Side-chain changes in an antibody Fv designed against TonB

The target, energy transducer TonB from Allochromatium (possibly a single domain): MTALQRAIARHQHYPAGARRHGQTGVATLAFVIESDGRLSQIRLAQSSGHASLDQAALQALARLGRFDPIPKSIGRSRWSLRIPIRFDLK

The starting Fv: VH: EVQLVESGGGLVQPDGSLRLSCAVSGYSAIPGYDWNWIRQAPGKGLEWVASVNPLGFKTYNPSVKGRITISRDDSKNTFYLQMNSLRAEDTAVYYCARADYDGTYIYLDVWGQGTLVTVSS VL: DIQLTQSPSSLSASVGDRVTITCRASQSISPNEGKDRNWYQQKPGKAPKLLIYAASKLQSGVPSRFSGSGSGTDFTLTISSLQPEDFATYYCQQVYGLPSTFGQGTKVEIK

The predicted pose of the binder on its target:
């Protein structure tokens, strides 16, 4: 699991209603990391199949708001990413 | 100039396996781009198969449902498509393609020449 | 999945004609921006070539007779004055959702 995935997971909250109804899935988010590390243009690229999980994923990225500056090896001033956010029940 | 060259295509029996390679040459930074496989069945249109980004996140077309794995090896400037449990409908020319971005808007700006995979019936 | 339907599936036109190819998405693609769509040209035996990205931006080296437009579910590729080298099959693509999908293609034949 990448440092970015761990950072997102720290801000991820499983909706109580989704948990009660056994809803699981993977929401894929699209966003940009700006040169200073700020996250922008956050949107849903693929639904998890459940609106509450999709909103929870969007909120996790919004709460994170910022990550590390773009590594120089990426070679870009803005970096576009698509990242899966998994919701599993144990 | 960035060039993509696919290899590893050929004739394979049903339920067989095949590994495709895409060698990247030129002076583009592999870590900064997403890399894709697109396929085209004979006489048919284009189908997106898989993508991998610089952090190693992978996305797949549901149509390849656990049978196909994309990977990258930055040390070799190469990325791969591992194909298992092959079926007749997997017969196609397989292209590798580089994705660039304008904001969140992704596009495939460089394509390889394609490699033919034929799954015998 | 977002399905794309191109219209027409094939056409025949004379050199100099204005040609319009329509691509309709099964659901609206980002109504605020509409830029998650691309167009590709493919000649027989060759790999596809990017023509238009972000709905309307012309890729480097592509002649200005090609243009793209549209919003919501519908977007178009226009060739303002068809040339002999434009004989090819054209594909639209959406990159808003996953899986990314292509239209079924439009074959353009020169009369």
């Amino acid at each position: 699991m990448t440092a970015l995935q761990r950072a997102i997971a720290r801000h991820q909250h499983y909706p109580a209603g989704a948990r009660r109804h056994g809803q699981t899935g993977v929401a894929t988010l699209a966003f940009v990391i700006e040169s200073d590390g700020r996250l922008s243009q956050i949107r849903l690229a693929q639904s998890s199949g459940h609106a509450s999980l999709d909103q929870a994923a969007l909120q996790a990225l919004a709460r994170l708001g910022r990550f590390d500056p773009i590594p120089k090896s990426i070679g870009r001033s803005r970096w576009s990413l698509r990242i899966p956010i998994r919701f599993d029940l144990k | 100039e960035v060039q993509l060259v696919e290899s590893g295509g050929g004739l394979v029996q049903p339920d067989g396996s095949l590994r495709l390679s895409c060698a990247v040459s030129g002076y583009s930074a592999i870590p900064g781009y997403d890399w894709n496989w697109i396929r085209q069945a004979p006489g048919k249109g284009l189908e997106w198969v898989a993508s991998v980004n610089p952090l190693g996140f992978k996305t797949y077309n549901p149509s390849v449902k656990g049978r196909i794995t994309i990977s990258r090896d930055d040390s070799k400037n190469t990325f791969y498509l591992q194909m298992n449990s092959l079926r007749a409908e997997d017969t196609a020319v397989y292209y590798c393609a580089r994705a660039d971005y304008d904001g969140t808007y992704i596009y495939l700006d460089v394509w390889g020449q394609g490699t033919l995979v034929t799954v015998s019936s | 999945d977002i399905q794309l339907t191109q219209s027409p599936s094939s056409l025949s036109a004379s050199v100099g004609d204005r040609v319009t190819i329509t691509c309709r998405a099964s659901q609206s693609i980002s109504p605020n921006e509409g830029k998650d769509r691309n167009w590709y040209q493919q000649k027989p035996g060759k790999a596809p070539k990017l023509l238009i990205y972000a709905a309307s931006k012309l890729q480097s080296g592509v002649p200005s007779r090609f243009s793209g437009s549209g919003s919501g579910t519908d977007f178009t590729l226009t060739i303002s004055s068809l040339q002999p080298e434009d004989f090819a099959t054209y594909y639209c693509q959406q990159v808003y959702g996953l899986p990314s999908t292509f239209g079924q293609g439009t074959k353009v034949e020169i009369k």

The site consists mainly of target strands around Trp79 to Pro84 and Arg43 to Gln46, together with Arg76 in a loop. Numbering is sequential along each chain. All structures and outcomes here are computed predictions, and none has been checked by experiment.

The first mutant combines heavy-chain Phe57Glu, Thr104Ile and Ile106Leu. Originally, Phe57 rests on target Gln5, Ile83 and Pro84, Thr104 meets target Phe31 and Gln41, and Ile106 grazes target Arg82. Predicted binding is sharply reduced, and the model finds no reliable complex. A charge beside nonpolar target Ile83 may contribute.

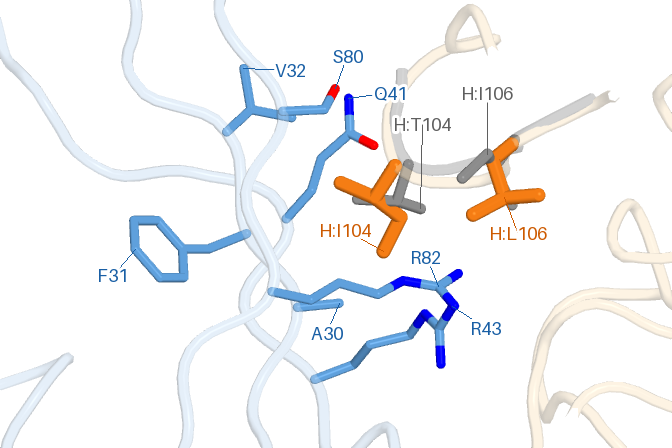
Heavy-chain Thr104Ile and Ile106Leu are overlaid on the starting pose near target Phe31, Gln41 and Arg82, with old side chains gray, new ones orange and target residues blue. Here and below, any dashes link polar atoms that lie close in one sampled model; the description keeps to bonds found in a majority of the models.

Heavy-chain Tyr101Glu and Tyr107Phe come with light-chain Asn32Ser. Of the old residues, only Tyr101 steadily touches the target, at Ser80. The calculation disfavors this mutant. Glu101 forms a salt bridge with target Arg76 and hydrogen-bonds to Ser80, but heavy-chain Gly103 loses its bond to that serine. Polar contacts may not compensate for the ring.

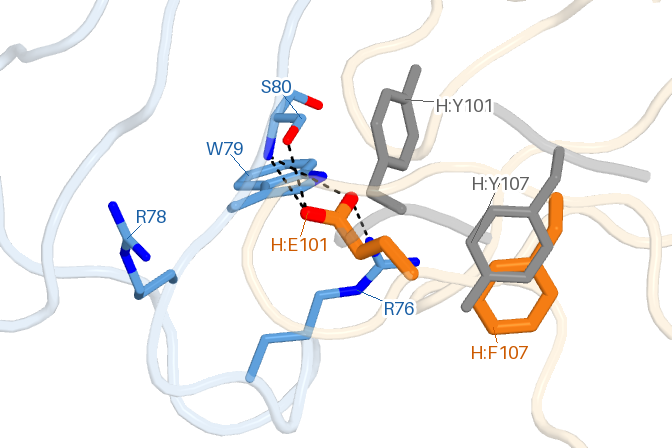
Heavy-chain Tyr101Glu and Tyr107Phe are shown with target Arg76 and Ser80.

Heavy-chain Asp100Leu, Tyr101Arg and Ile106Val alter, respectively, a salt bridge to target Arg76, packing against Ser80 and a glancing contact with Arg82. The combination is predicted to be very harmful. No dependable pose emerges, perhaps because the loop becomes more positive opposite an arginine-rich surface.

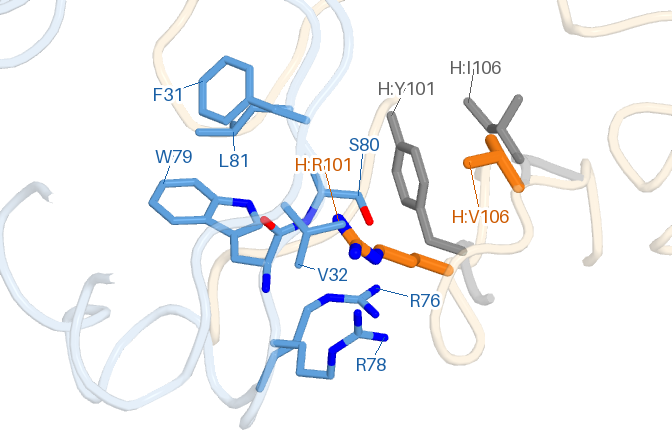
Heavy-chain Tyr101Arg and Ile106Val are overlaid on the starting pose near target Arg76, Arg78 and Ser80.

Heavy-chain Tyr33Phe and Pro54Arg replace a tyrosine skimming target Arg76 and a proline lying against target Trp79. By the model, this mutant is less likely to bind. Phe33 and Arg54 retain those contacts, and Arg54 adds a hydrogen bond to the target Ser80 backbone, so their contacts do not explain the decline.

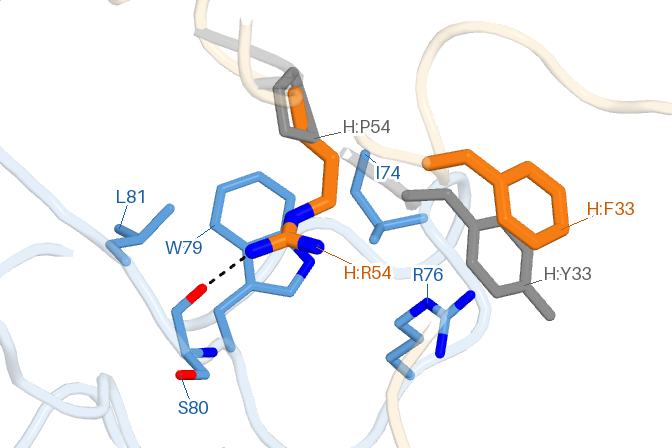
Heavy-chain Pro54Arg and Tyr33Phe appear beside target Arg76, Trp79 and Ser80.

Heavy-chain Asn53Gln lengthens a residue that only just reaches target Leu81 and Arg82. Predicted binding improves, and the mutant becomes the current lead. Gln53 packs against both residues and hydrogen-bonds to the Arg82 backbone, probably because the extra methylene brings its amide within range of the strand.

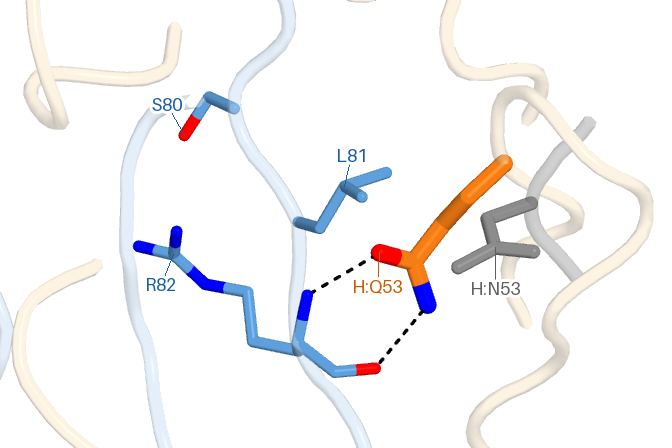
Heavy-chain Asn53Gln is shown with target Leu81 and Arg82.

Heavy-chain Pro54Trp and Asp100Lys replace the proline, now against target Trp79 and Leu81, and the acid paired with target Arg76. The pair is predicted to be harmful. Trp54 reaches target Ile70, Ile74 and Trp79, but Lys100 makes no lasting contact, plausibly because the arginine repels it.

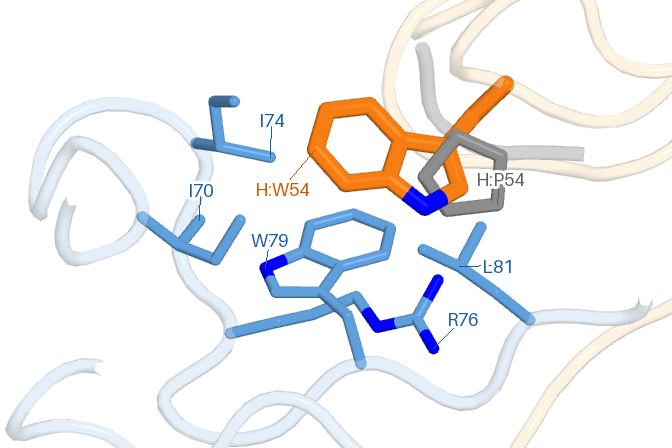
Heavy-chain Pro54Trp appears with target Ile70, Ile74 and Trp79.

Heavy-chain Leu55Trp and Thr104Asp accompany light-chain Tyr96Glu. In the current lead, Leu55 touches target Trp79, Thr104 engages target Gln41 and Arg82, and Tyr96 lies along target Arg43. The calculation strongly disfavors the mutant and cannot place it with confidence. Added bulk or lost packing could be responsible.

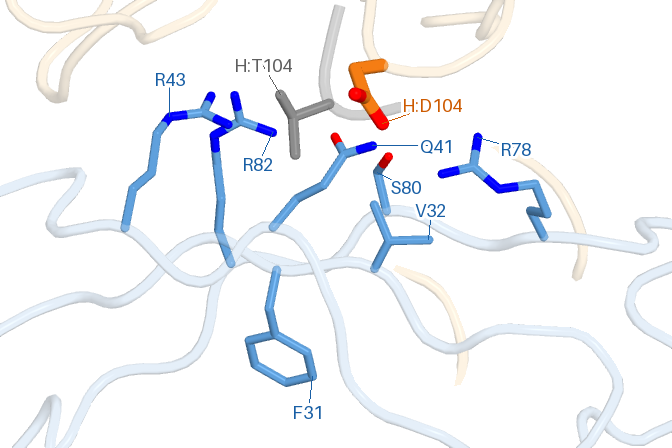
Heavy-chain Thr104Asp is shown near target Gln41, Arg43 and Arg82.

Heavy-chain Asp34Thr and light-chain Asn32Ser affect residues without stable target contacts. Predicted binding is reduced. Thr34 merely brushes target Ser80 and light-chain Leu98 loses contact with target Arg82, while heavy-chain Thr104 gains contacts, leaving the cause unclear.

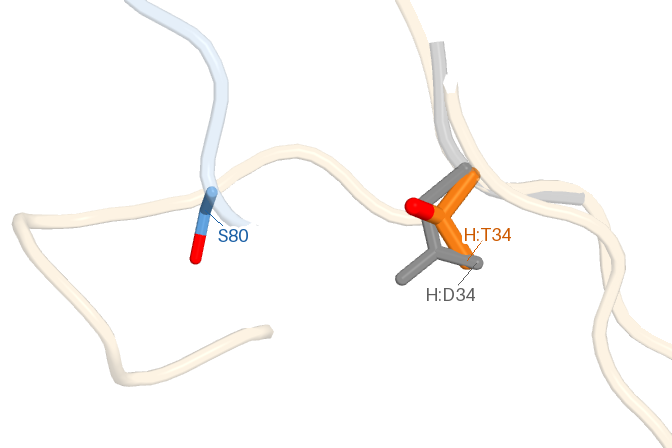
Heavy-chain Asp34Thr appears beside target Ser80.

Heavy-chain Tyr107Phe removes a hydroxyl from a residue with no persistent target contact. The change is predicted to be harmless but offers no clear gain and is not kept. Phe107 also stays off the target, which likely explains the neutral result.

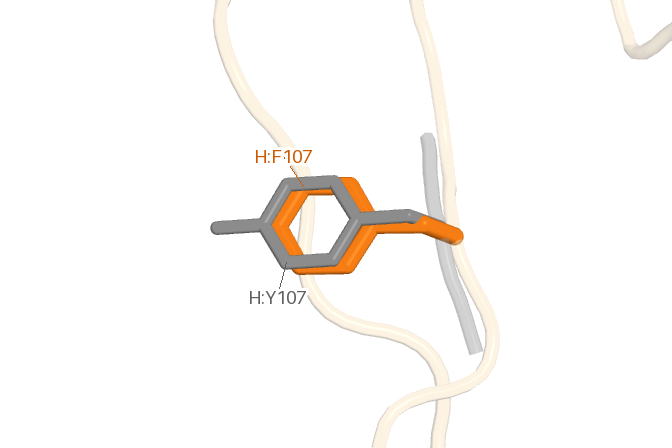
Heavy-chain Tyr107Phe is shown with no target residue close enough to draw.

Heavy-chain Tyr33Glu and Tyr101Gln join light-chain Leu98Thr. Both tyrosines lean on target Arg76, Tyr101 also meets target Trp79 and Ser80, and Leu98 covers target Thr28, Gln46 and Arg82. The model rates binding less likely. Glu33 scarcely reaches target Arg76, while Gln101 and Thr98 exchange some packing for hydrogen bonds, apparently a poor trade.

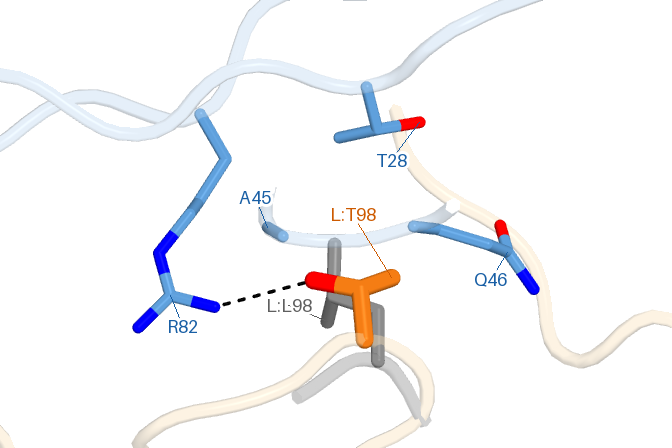
Light-chain Leu98Thr appears with target Thr28, Gln46 and Arg82.

Heavy-chain Pro31Asp and Asp100Asn replace a proline grazing target Ile74 and Trp79 and the aspartate bridging to target Arg76. The pair is predicted to be helpful and enters the current lead. The Asp31 backbone hydrogen-bonds to target Trp79, Asn100 holds target Arg76 by a hydrogen bond, and heavy-chain Asp34 and Gln53 gain polar links to target Arg82. The salt bridge at position 100 thus seems dispensable, although neither change can be credited alone.

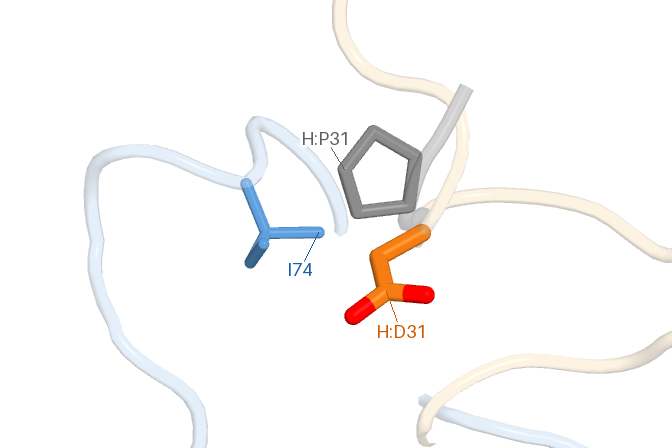
Heavy-chain Pro31Asp is shown beside target Ile74.

Heavy-chain Asp31Gly strips the side chain from the residue whose backbone now bonds to target Trp79. Predicted binding falls. Gly31 loses that bond and only skims target Ser73 and Ile74, possibly because glycine loosens the loop.

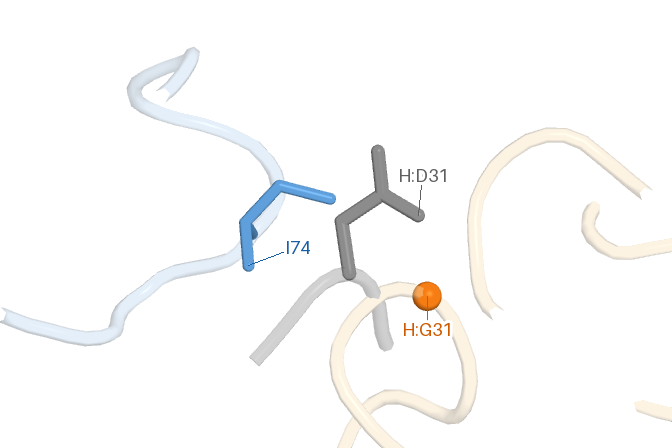
Heavy-chain Asp31Gly is shown beside target Ile74.

Heavy-chain Ile106Glu and light-chain Tyr96Gln replace a marginal contact with target Arg82 and a ring against target Arg43. The calculation disfavors them. Glu106 forms a salt bridge with target Arg82, but heavy-chain Asp34 and Gln53 lose their new links to it, and Gln96 keeps only the backbone bond to target Arg43. The added bridge may simply displace existing interactions.

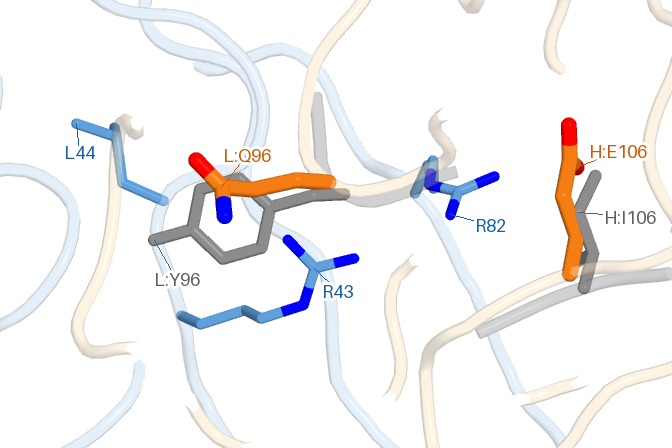
Light-chain Tyr96Gln and heavy-chain Ile106Glu appear with target Arg43 and Arg82.

Heavy-chain Thr104Phe enlarges a residue that sits against target Ala30, Phe31 and Gln41 and hydrogen-bonds to Arg43. This change is predicted to be harmful. Phe104 retains only target Gln41, suggesting that the site suits a small, polar side chain.

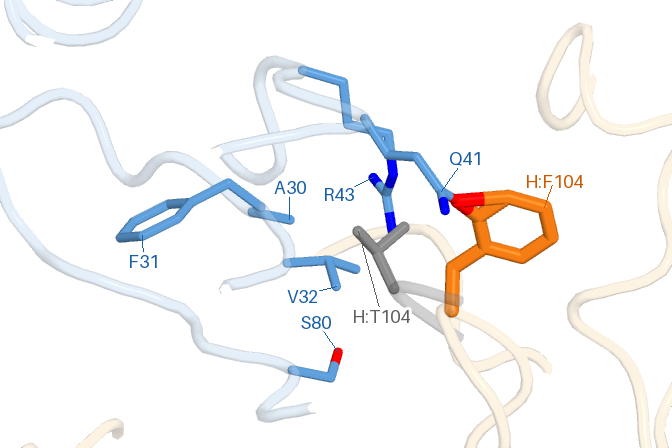
Heavy-chain Thr104Phe is shown among target Phe31, Gln41 and Arg43.

Heavy-chain Tyr27His and Tyr101Arg replace one tyrosine without steady contacts and another spanning target Arg76, Arg78, Trp79 and Ser80. Predicted binding is greatly reduced. His27 remains disengaged, while Arg101 hydrogen-bonds to target Arg76 and Ser80 but packs only against Trp79. A cation probably fits poorly beside these arginines.

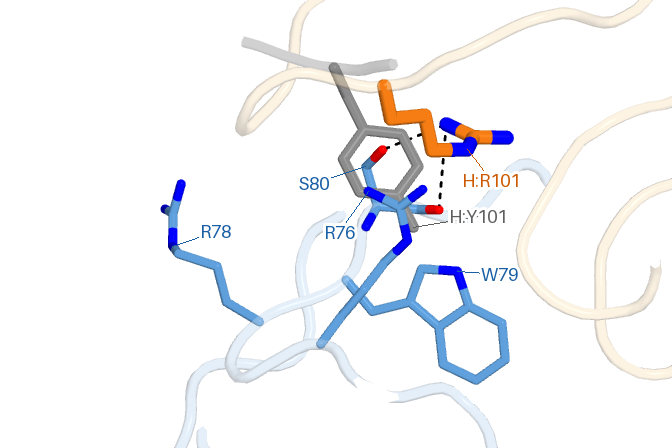
Heavy-chain Tyr101Arg appears with target Arg76, Arg78, Trp79 and Ser80.

Heavy-chain Asp31Pro, Phe57Val and Gly103Pro come together. Beforehand, the Asp31 and Gly103 backbones bond to target Trp79 and Ser80, respectively, and Phe57 touches target Leu4, Gln5 and Ile83. The calculation favors this mutant, which becomes the current lead. Val57 keeps target Ile83 and both prolines make only faint contact. Heavy-chain Gly32 shifts its backbone bond from target Arg76 to Trp79, while heavy-chain Leu55 and Thr59 reach target Phe67 and Arg82, respectively. Stiffer loops and a smaller residue 57 may let the Fv settle differently.

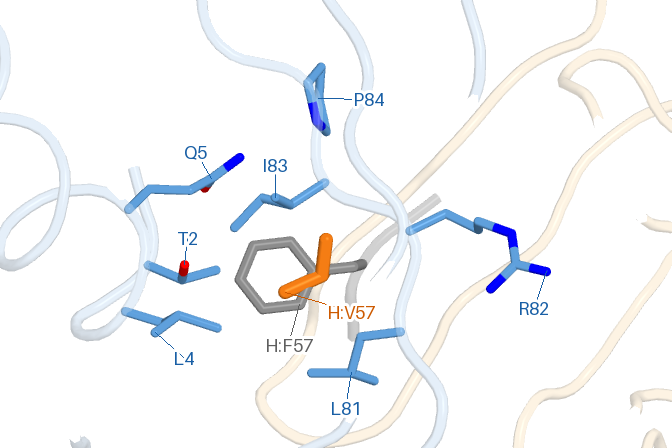
Heavy-chain Phe57Val is shown near target Leu4, Gln5 and Ile83.

Heavy-chain Gln53Asn and Ile106Gly shorten the glutamine against target Leu81 and Arg82 and the isoleucine now against target Ser80. By the model, binding is far less likely. Asn53 loses the hydrogen bond to the target backbone and Gly106 has no stable contact, consistent with a need for reach at position 53, though both changes may contribute.

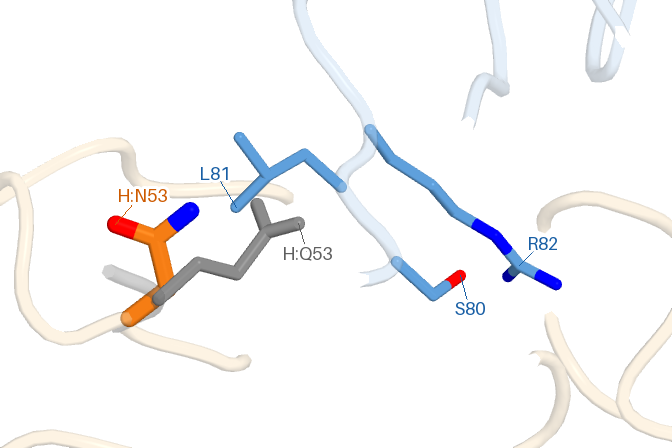
Heavy-chain Gln53Asn appears with target Ser80, Leu81 and Arg82.

The best design carries heavy-chain Asn53Gln, Phe57Val, Asp100Asn and Gly103Pro, with Pro31 restored, and its predicted binding is greatly improved over the start. Its sequence is: VH: EVQLVESGGGLVQPDGSLRLSCAVSGYSAIPGYDWNWIRQAPGKGLEWVASVQPLGVKTYNPSVKGRITISRDDSKNTFYLQMNSLRAEDTAVYYCARANYDPTYIYLDVWGQGTLVTVSS VL: DIQLTQSPSSLSASVGDRVTITCRASQSISPNEGKDRNWYQQKPGKAPKLLIYAASKLQSGVPSRFSGSGSGTDFTLTISSLQPEDFATYYCQQVYGLPSTFGQGTKVEIK

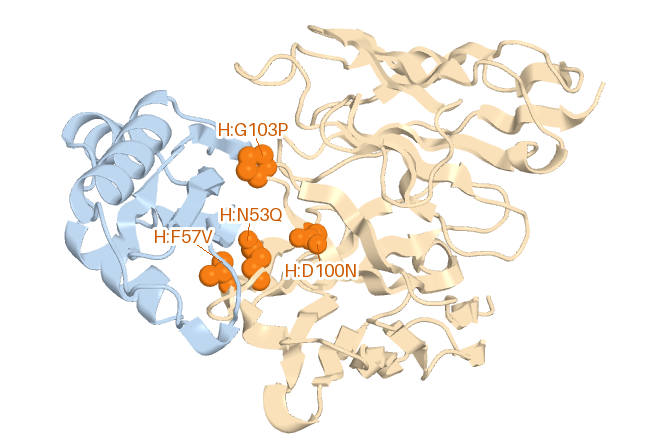
The final complex has the target in pale blue, the Fv in pale orange and side chains that differ from the start as orange spheres.

The predictions favor a binder that follows the target from Arg76 to Ile83 with close packing and backbone hydrogen bonds. The clearest case is heavy-chain Gln53, whose amide is long enough to reach the strand. Heavy-chain positions 33 and 101 appear to suit aromatic rings, 54, 55, 57 and 106 modest nonpolar residues, 100 a hydrogen-bond acceptor for target Arg76, and 104 a small polar residue, while proline is accommodated at 31 and 103. Light-chain Tyr96 and Leu98 add packing and backbone bonds along target Arg43 to Gln46.

The predictions disfavor glycine at heavy-chain 31 and a bulky ring at heavy-chain 104. Less certainly, because the changes come in groups, they also disfavor positive charge at heavy-chain 100 or 101 and giving up aromatic packing for extra polar contacts.